Scientist: The surface this nanobody covers is a patch of strands and adjoining loops on the target, a ChsH2 C-terminal OB-fold domain-containing protein from Chloroflexota.

Target: MINEYKNGLTKNRIIGALCPKCETKFLLPRPICNVCNNNNLEHIELSGKGVVIGFTQVAVVPTKMSKIGFSAENPYWTCIVALEEGINIPAVLNVTGIDSFKQPFIGMKVSAVFGRENRIYFEPI

Starting binder: QVQLQESGGGLVQAGGSLRLSCAASGRGFITLRMGWYRQAPGKERELVATITIFDRTNYADSVRGRFTIARDNAKNTVYLQMNSLNPEDTAVYYCNALIVRLRTFARYHYWGQGTQVTVSS

The two are predicted to dock like this:
Amino acid sequence: MINEYKNGLTKNRIIGALCPKCETKFLLPRPICNVCNNNNLEHIELSGKGVVIGFTQVAVVPTKMSKIGFSAENPYWTCIVALEEGINIPAVLNVTGIDSFKQPFIGMKVSAVFGRENRIYFEPI
Amino acid sequence: QVQLQESGGGLVQAGGSLRLSCAASGRGFITLRMGWYRQAPGKERELVATITIFDRTNYADSVRGRFTIARDNAKNTVYLQMNSLNPEDTAVYYCNALIVRLRTFARYHYWGQGTQVTVSS
């Protein structure tokens, strides 16, 4: 299950699961629906498109993020993204490519970017 | 909390058209997807059409090419344009919304009370 998710990320795909009985969608592939206990779930590809429903600025920067240029003087954002499928993903939000906007807001439309170390980041659309 | 109000149903002759509307009212949520389901007497509820906050649409095969779904984000409203109606389209049409609550990040499905569409031959 987690291996299928990780393998999907190497192919720029977000692999989740769909319960065909109750129509609930999940971020990771899983054997059992924890809503209705159906044990015959389908793998699905998630769109990677969503909206920011929460965000915070990280100014006390972990070593990994410091190595790519973040600091107390150049902090980065983390966010919770609600995908259009109704799945929440916590991730780094990269807003540095937007000339007219430097700060995230609730409802900001974003898409997944597949980058270093098979991690998902989000960028404004 | 969130309330869905359908309108636009009624009686129409075969070959005619109707436009359904559904408005979501309330505060503190984002609507990720809206859509329409229908239920004819003695049948299971079935999907008709959905549209996401990114305008990505999905249609049941039985309505593809005849029905068009659209949304107005400013009014938090979804519309279903139904053309070339036939008696098999007779059903109660239910608005559905997938929402996320901003306070809890919890997701919910909300349903309207339904609007009757009747197509006479």

Colleague: The structures and binding outcomes here all come from prediction, and none is measured. Numbering runs sequentially along each chain, without an antibody scheme. Each step is compared with the template, the best design so far.

Scientist: The first step pairs L32I in CDR1 with F54W in CDR2. L32 rests on target A82 and E84, and F54 on target K49, G50, E84, K109 and I125. Is this variant worth pursuing?

Colleague: No, it is predicted to bind worse, and has no reliable pose. The larger ring or the shifted branch may fit poorly, but either swap could be responsible.

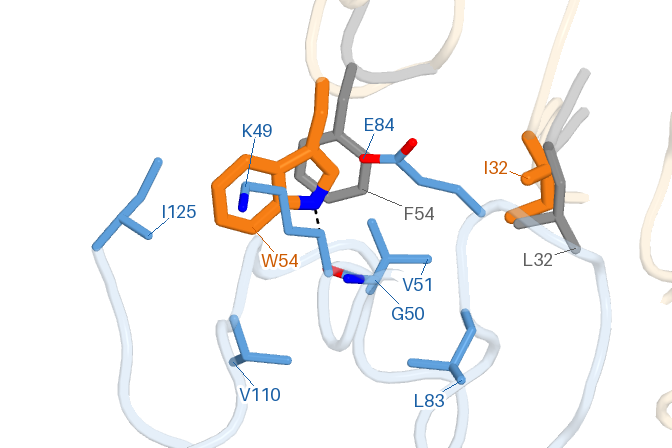
L32I and F54W near target K49, G50, E84 and I125, with old side chains gray, new ones orange and target residues blue. In every panel, a dashed line is a polar contact in that particular model; the discussion ignores those that don't recur across predictions.

Scientist: I30 in CDR1 lies against target V51. Up, down or flat after I30R?

Colleague: Predicted binding goes down, and the binder finds no clear placement. A long, charged side chain is probably a poor partner for valine.

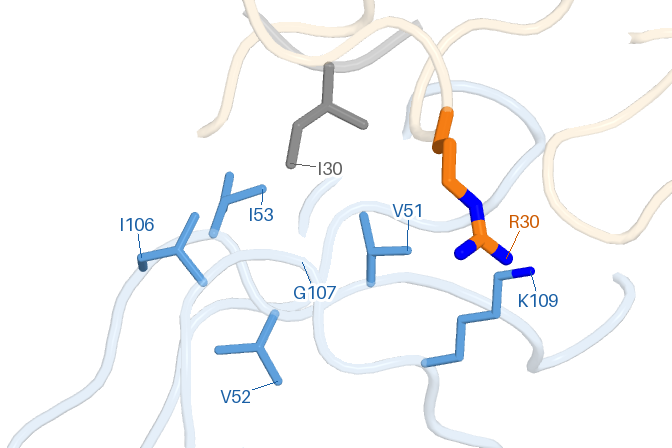
I30R overlaid on the template's pose, near target V51, I53 and K109.

Scientist: F105 in CDR3 touches target I53 and I80 and makes a backbone hydrogen bond with target N88. Does binding go down after F105H?

Colleague: No, the prediction goes up. Histidine keeps those contacts and adds a hydrogen bond to the backbone of target I53. Its ring can both pack and bond, which likely suits this strand. H105 enters the template.

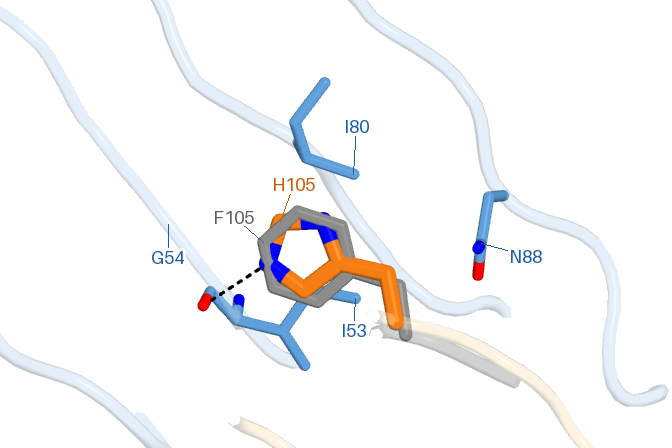
F105H beside target I53, I80 and N88.

Scientist: Next come I53L in CDR2 and L102F in CDR3. The binder's I53 grazes target V51, E84 and K109, while L102 sits on target I53 and I106. What happens to complex formation?

Colleague: It is predicted to be strongly disfavoured, with no dependable pose. Both swaps stay hydrophobic, so shape may be the trouble, though their effects can't be separated.

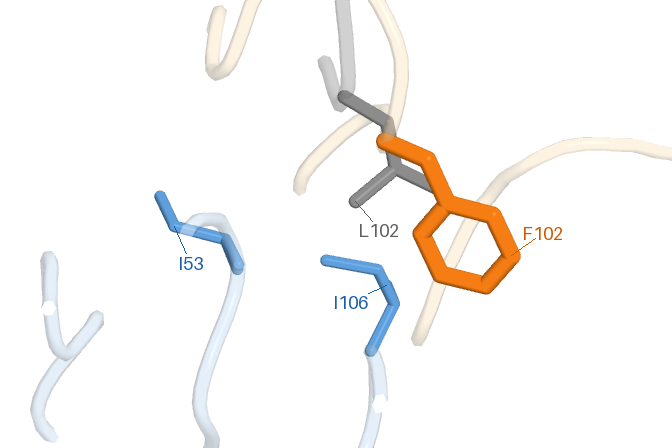
L102F beside target I53 and I106.

Scientist: R101 in CDR3 has no lasting contact with the target. Should I expect R101N to boost binding?

Colleague: Yes, a boost is predicted, and N101 is carried forward. Asparagine makes no lasting contact either, so the contacts don't explain the gain.

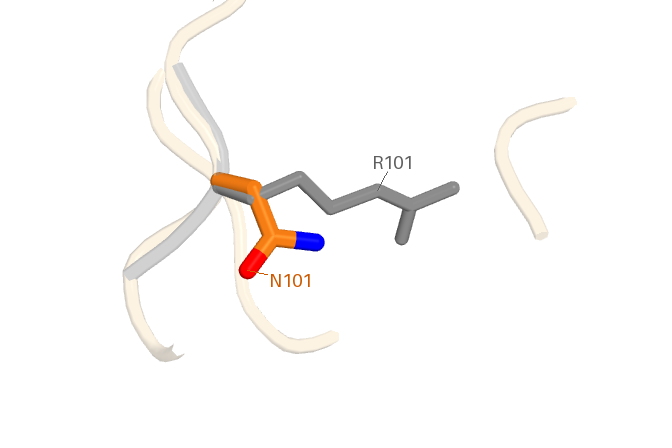
R101N, with no target residue close enough to draw.

Scientist: R107 in CDR3 leans on target G86 and hydrogen-bonds to the backbone of target K25 and G86. How would you tag R107E: better, worse or tie?

Colleague: Much worse, by prediction. Glutamate holds no steady contact, the pose shifts, and the binder's V100 leaves target A82. A carboxylate cannot donate hydrogen bonds as arginine does, and target E84 and E85 may repel it.

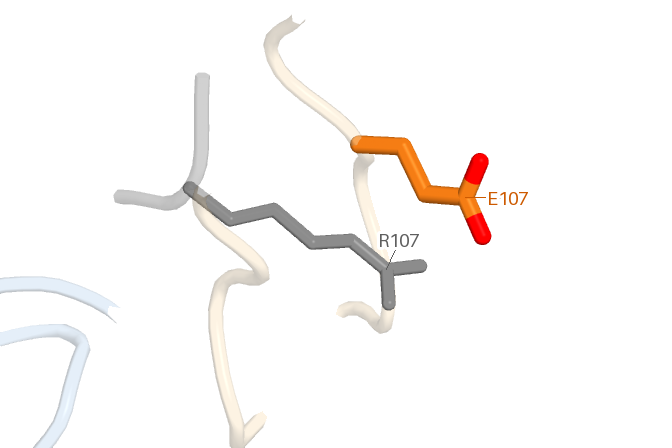
R107E in an overlay of the two binders, with no target residue close enough to draw.

Scientist: Take L102A, at the leucine lying across target I53 and I106. Is it worth pursuing?

Colleague: No, it is predicted to bind far worse, and no convincing pose emerges. Alanine is probably too short to cover the two isoleucines.

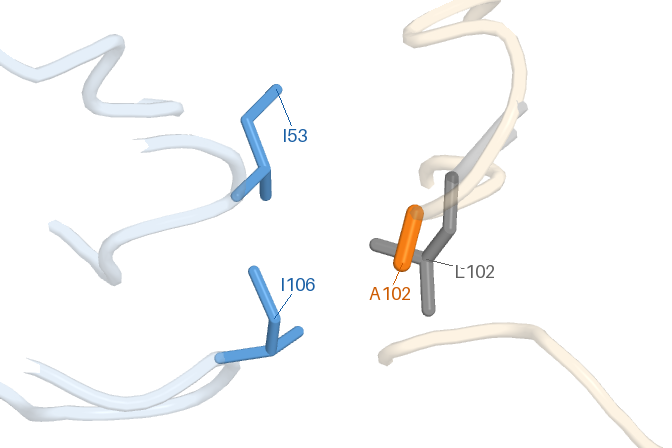
L102A beside target I53 and I106.

Scientist: Now R107H, replacing the arginine that bonds to the backbone of target K25 and G86. Up, down or flat?

Colleague: Up, in the prediction. Histidine gives up those bonds but stays against target G86, and both packs and hydrogen-bonds with target N88. A compact ring that can donate a hydrogen bond seems to fit better here. The template takes H107.

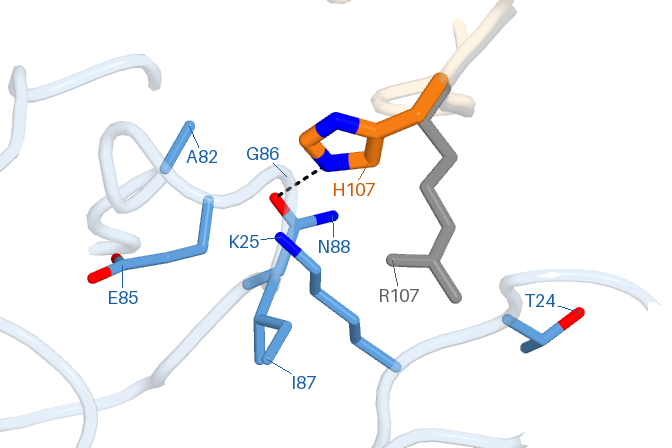
R107H among target K25, G86, I87 and N88.

Scientist: L98 in CDR3 only brushes target E84, E85 and G86. Does L98R lower binding?

Colleague: Yes, the predicted drop is steep, and the pose becomes uncertain. Arginine might seem a match for those glutamates, but leucine may be needed to support the binder's own loop.

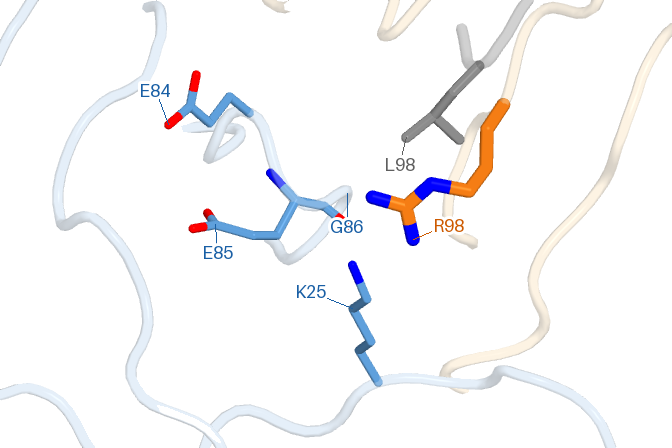
L98R overlaid on the template's pose, near target K25, E84, E85 and G86.

Scientist: Then I53F with V100S. The binder's I53 has a backbone hydrogen bond with target K109, and V100 in CDR3 contacts target I53 and A82. What is the outlook for the complex?

Colleague: It is predicted to be heavily disfavoured, without a trustworthy pose. Serine may forfeit hydrophobic packing, or phenylalanine may crowd the interface. This step can't tell which.

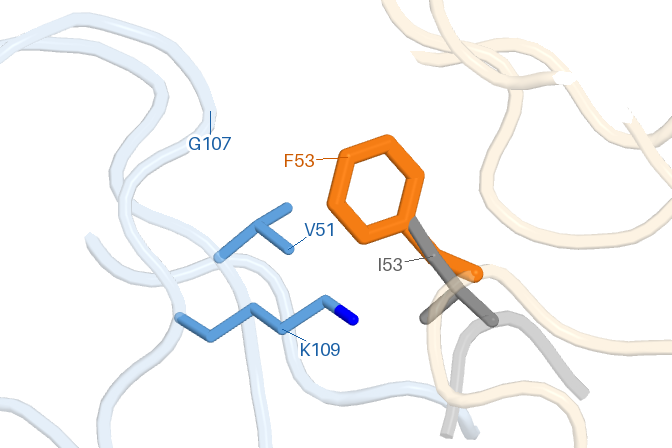
I53F near target V51, G107 and K109.

Scientist: With H107 in the template, L102 still covers target I53 and I106. Should I expect a boost from L102A in this setting?

Colleague: No, expect a large decline. The binder is modelled in a different pose, with A102 against target F105, M108 and P124. That again suggests the leucine helps hold the original placement.

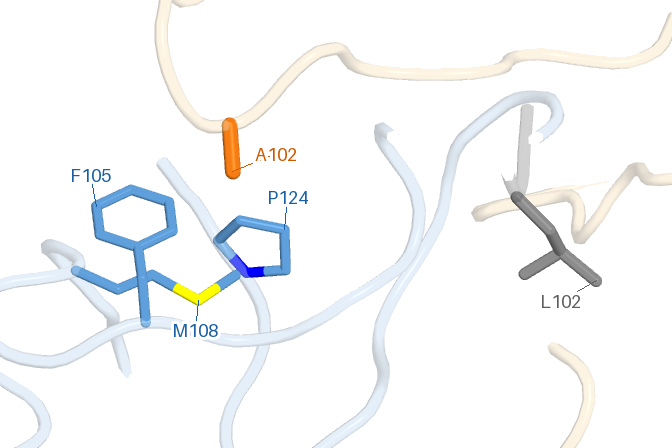
L102A in an overlay of the two binders, near target F105, M108 and P124.

Scientist: L98P replaces the leucine that skims target E84, E85 and G86. Better, worse or tie?

Colleague: Far worse in the prediction, with no settled pose. Proline restricts the backbone and removes its hydrogen-bond donor, which could distort the base of CDR3.

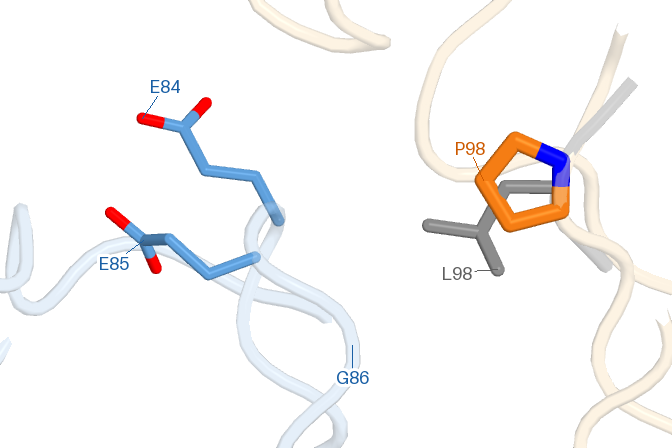
L98P near target E84, E85 and G86.

Scientist: Consider L32E with L98D. L32 rests on target A82, and L98 lightly touches target E84, E85 and G86. Is the pair worth pursuing?

Colleague: No, predicted binding is much weaker. The binder adopts another pose, where E32 meets target T96 and G97 and D98 has no stable partner. Two acids near an acidic loop plausibly repel it, though neither swap is isolated.

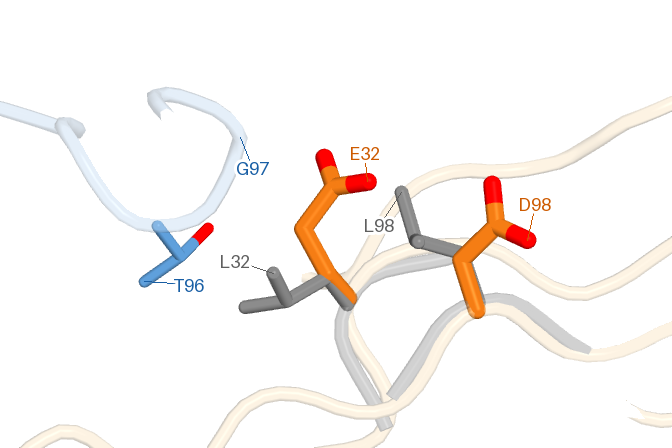
L32E and L98D in an overlay of the two binders, with target T96 and G97.

Scientist: F54Y adds a hydroxyl to the ring nestled among target K49, G50, E84, K109 and I125. Up, down or flat?

Colleague: Sharply down, as computed. Tyrosine gains hydrogen bonds to the backbone of target G50 and V110 and keeps the other contacts, except with target E84. The new bonds may not repay the cost of burying a hydroxyl and losing that packing.

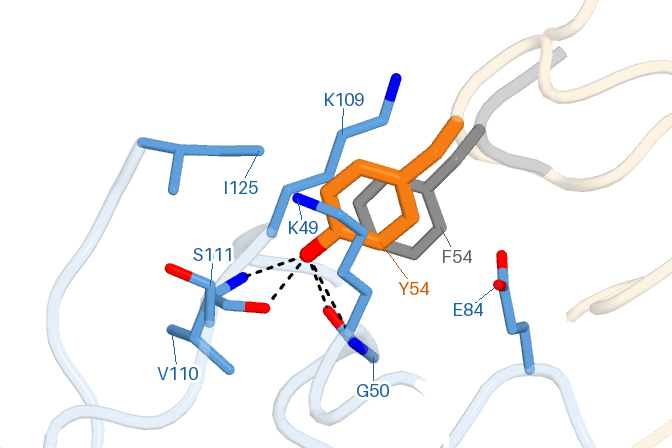
F54Y among target K49, G50, E84, K109, V110 and I125.

Scientist: T31P and R33K come together in CDR1. T31 has no regular target contact, and R33 sits near the like charge of target K25. Does binding fall?

Colleague: No, it is predicted to rise, and both swaps join the template. P31 makes no regular contact and K33 remains near target K25, so the contacts offer no explanation. Proline might stiffen the loop, but neither swap can be credited alone.

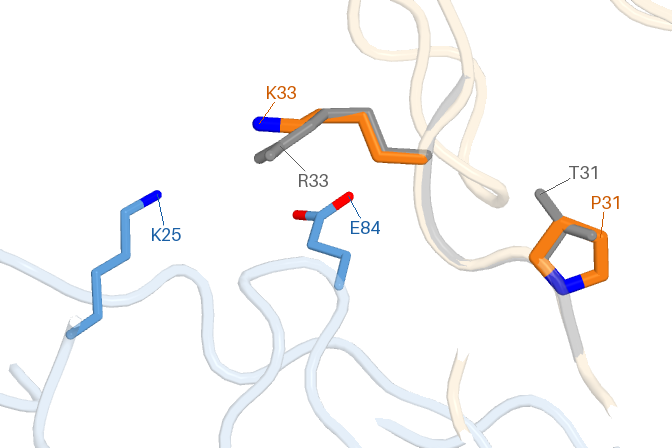
T31P and R33K, with target K25 and E84.

Scientist: Next is I30V with R56G. I30 packs against target V51, and R56 in CDR2 lies along target E84 and forms a salt bridge with it. How does complex formation respond?

Colleague: It is predicted to suffer greatly. V30 hardly reaches target V51 and G56 loses hold of the target, although the binder's H107 gains contact with target I87. The lost salt bridge and thinner packing could both contribute.

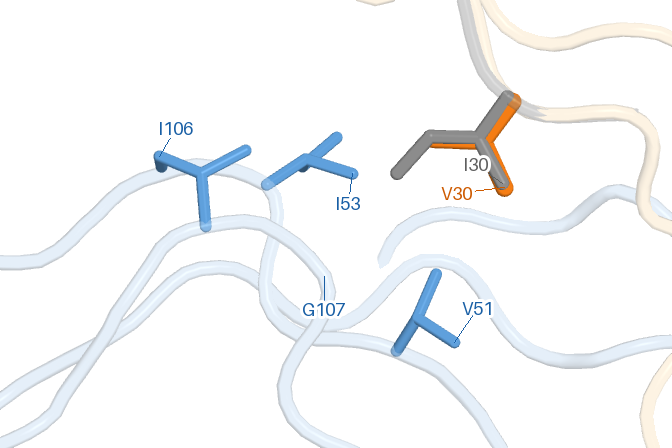
I30V near target V51, I53 and I106.

Scientist: L32 is seated on target A82 and E84. Should I expect L32F to help binding?

Colleague: No, expect a severe decline, with no credible pose modelled. The ring is probably too bulky for the space leucine fills.

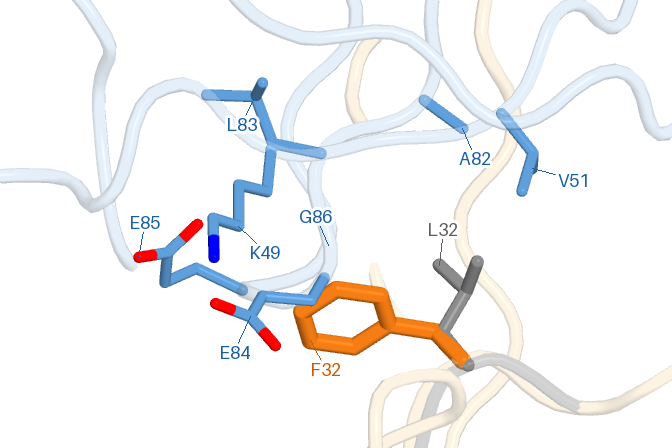
L32F overlaid on the template's pose, near target A82, L83 and E84.

Scientist: With P31 and K33 present, F54 still contacts target K49, G50, E84, K109 and I125. Is F54Y better, worse or a tie here?

Colleague: It is predicted to be far worse again. Tyrosine bonds to the backbone of target G50 and V110, but now both it and the binder's L32 lose their packing on target E84. Extra hydrogen bonds apparently don't make up for a disturbed fit.

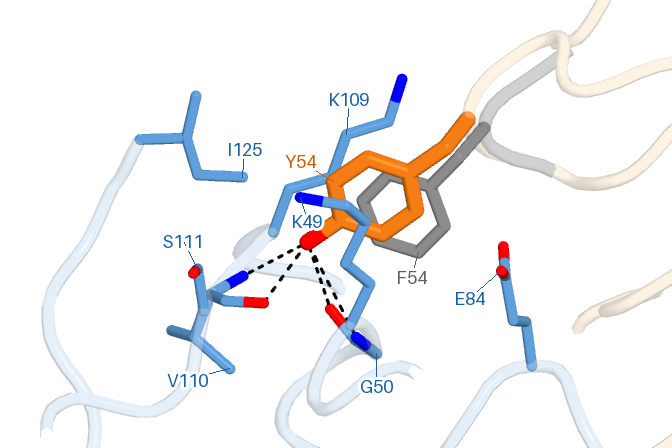
F54Y beside target G50, E84, V110 and I125.

Scientist: Which design comes out best overall?

Colleague: The one carrying T31P, R33K, R101N, F105H and R107H. It is predicted to bind far better than the start, with a confidently modelled interface.

Final binder: QVQLQESGGGLVQAGGSLRLSCAASGRGFIPLKMGWYRQAPGKERELVATITIFDRTNYADSVRGRFTIARDNAKNTVYLQMNSLNPEDTAVYYCNALIVNLRTHAHYHYWGQGTQVTVSS

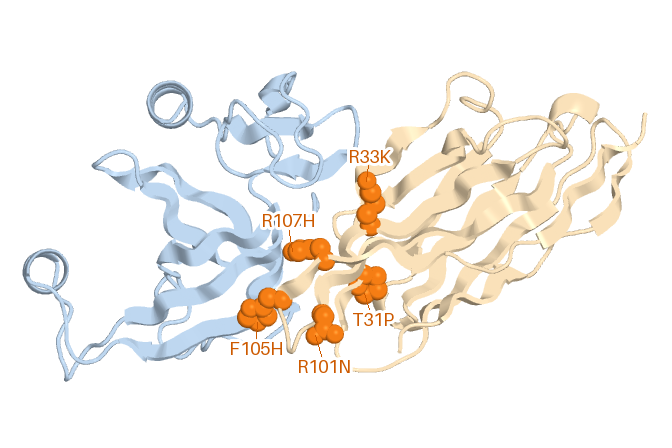
The whole final complex, with the target pale blue, the binder pale orange and side chains that differ from the start as orange spheres.

Scientist: So what does this target want from a binder?

Colleague: The predictions favour closely fitted hydrophobic side chains: binder I30 on target V51, L32 on target A82 and E84, V100 on target I53 and A82, and L102 on target I53 and I106. They also favour phenylalanine at binder 54, in the site lined by target K49, G50, K109 and I125, and leucine at binder 98 despite its slight contact.

Polar contacts complete the modelled interface. Binder T52 and R56 engage target E84, and the binder's I53 makes a backbone bond with target K109. Histidines are preferred at binder 105 and 107, where they both pack and hydrogen-bond, at target I53 and N88 respectively. The binder's N101 and its P31 and K33 pair are favoured for reasons the contacts don't reveal.

In the binder, the predictions argue against arginine at 30, a bulky ring at 32, tyrosine at 54, charge or proline at 98, alanine at 102 and an acid at 107.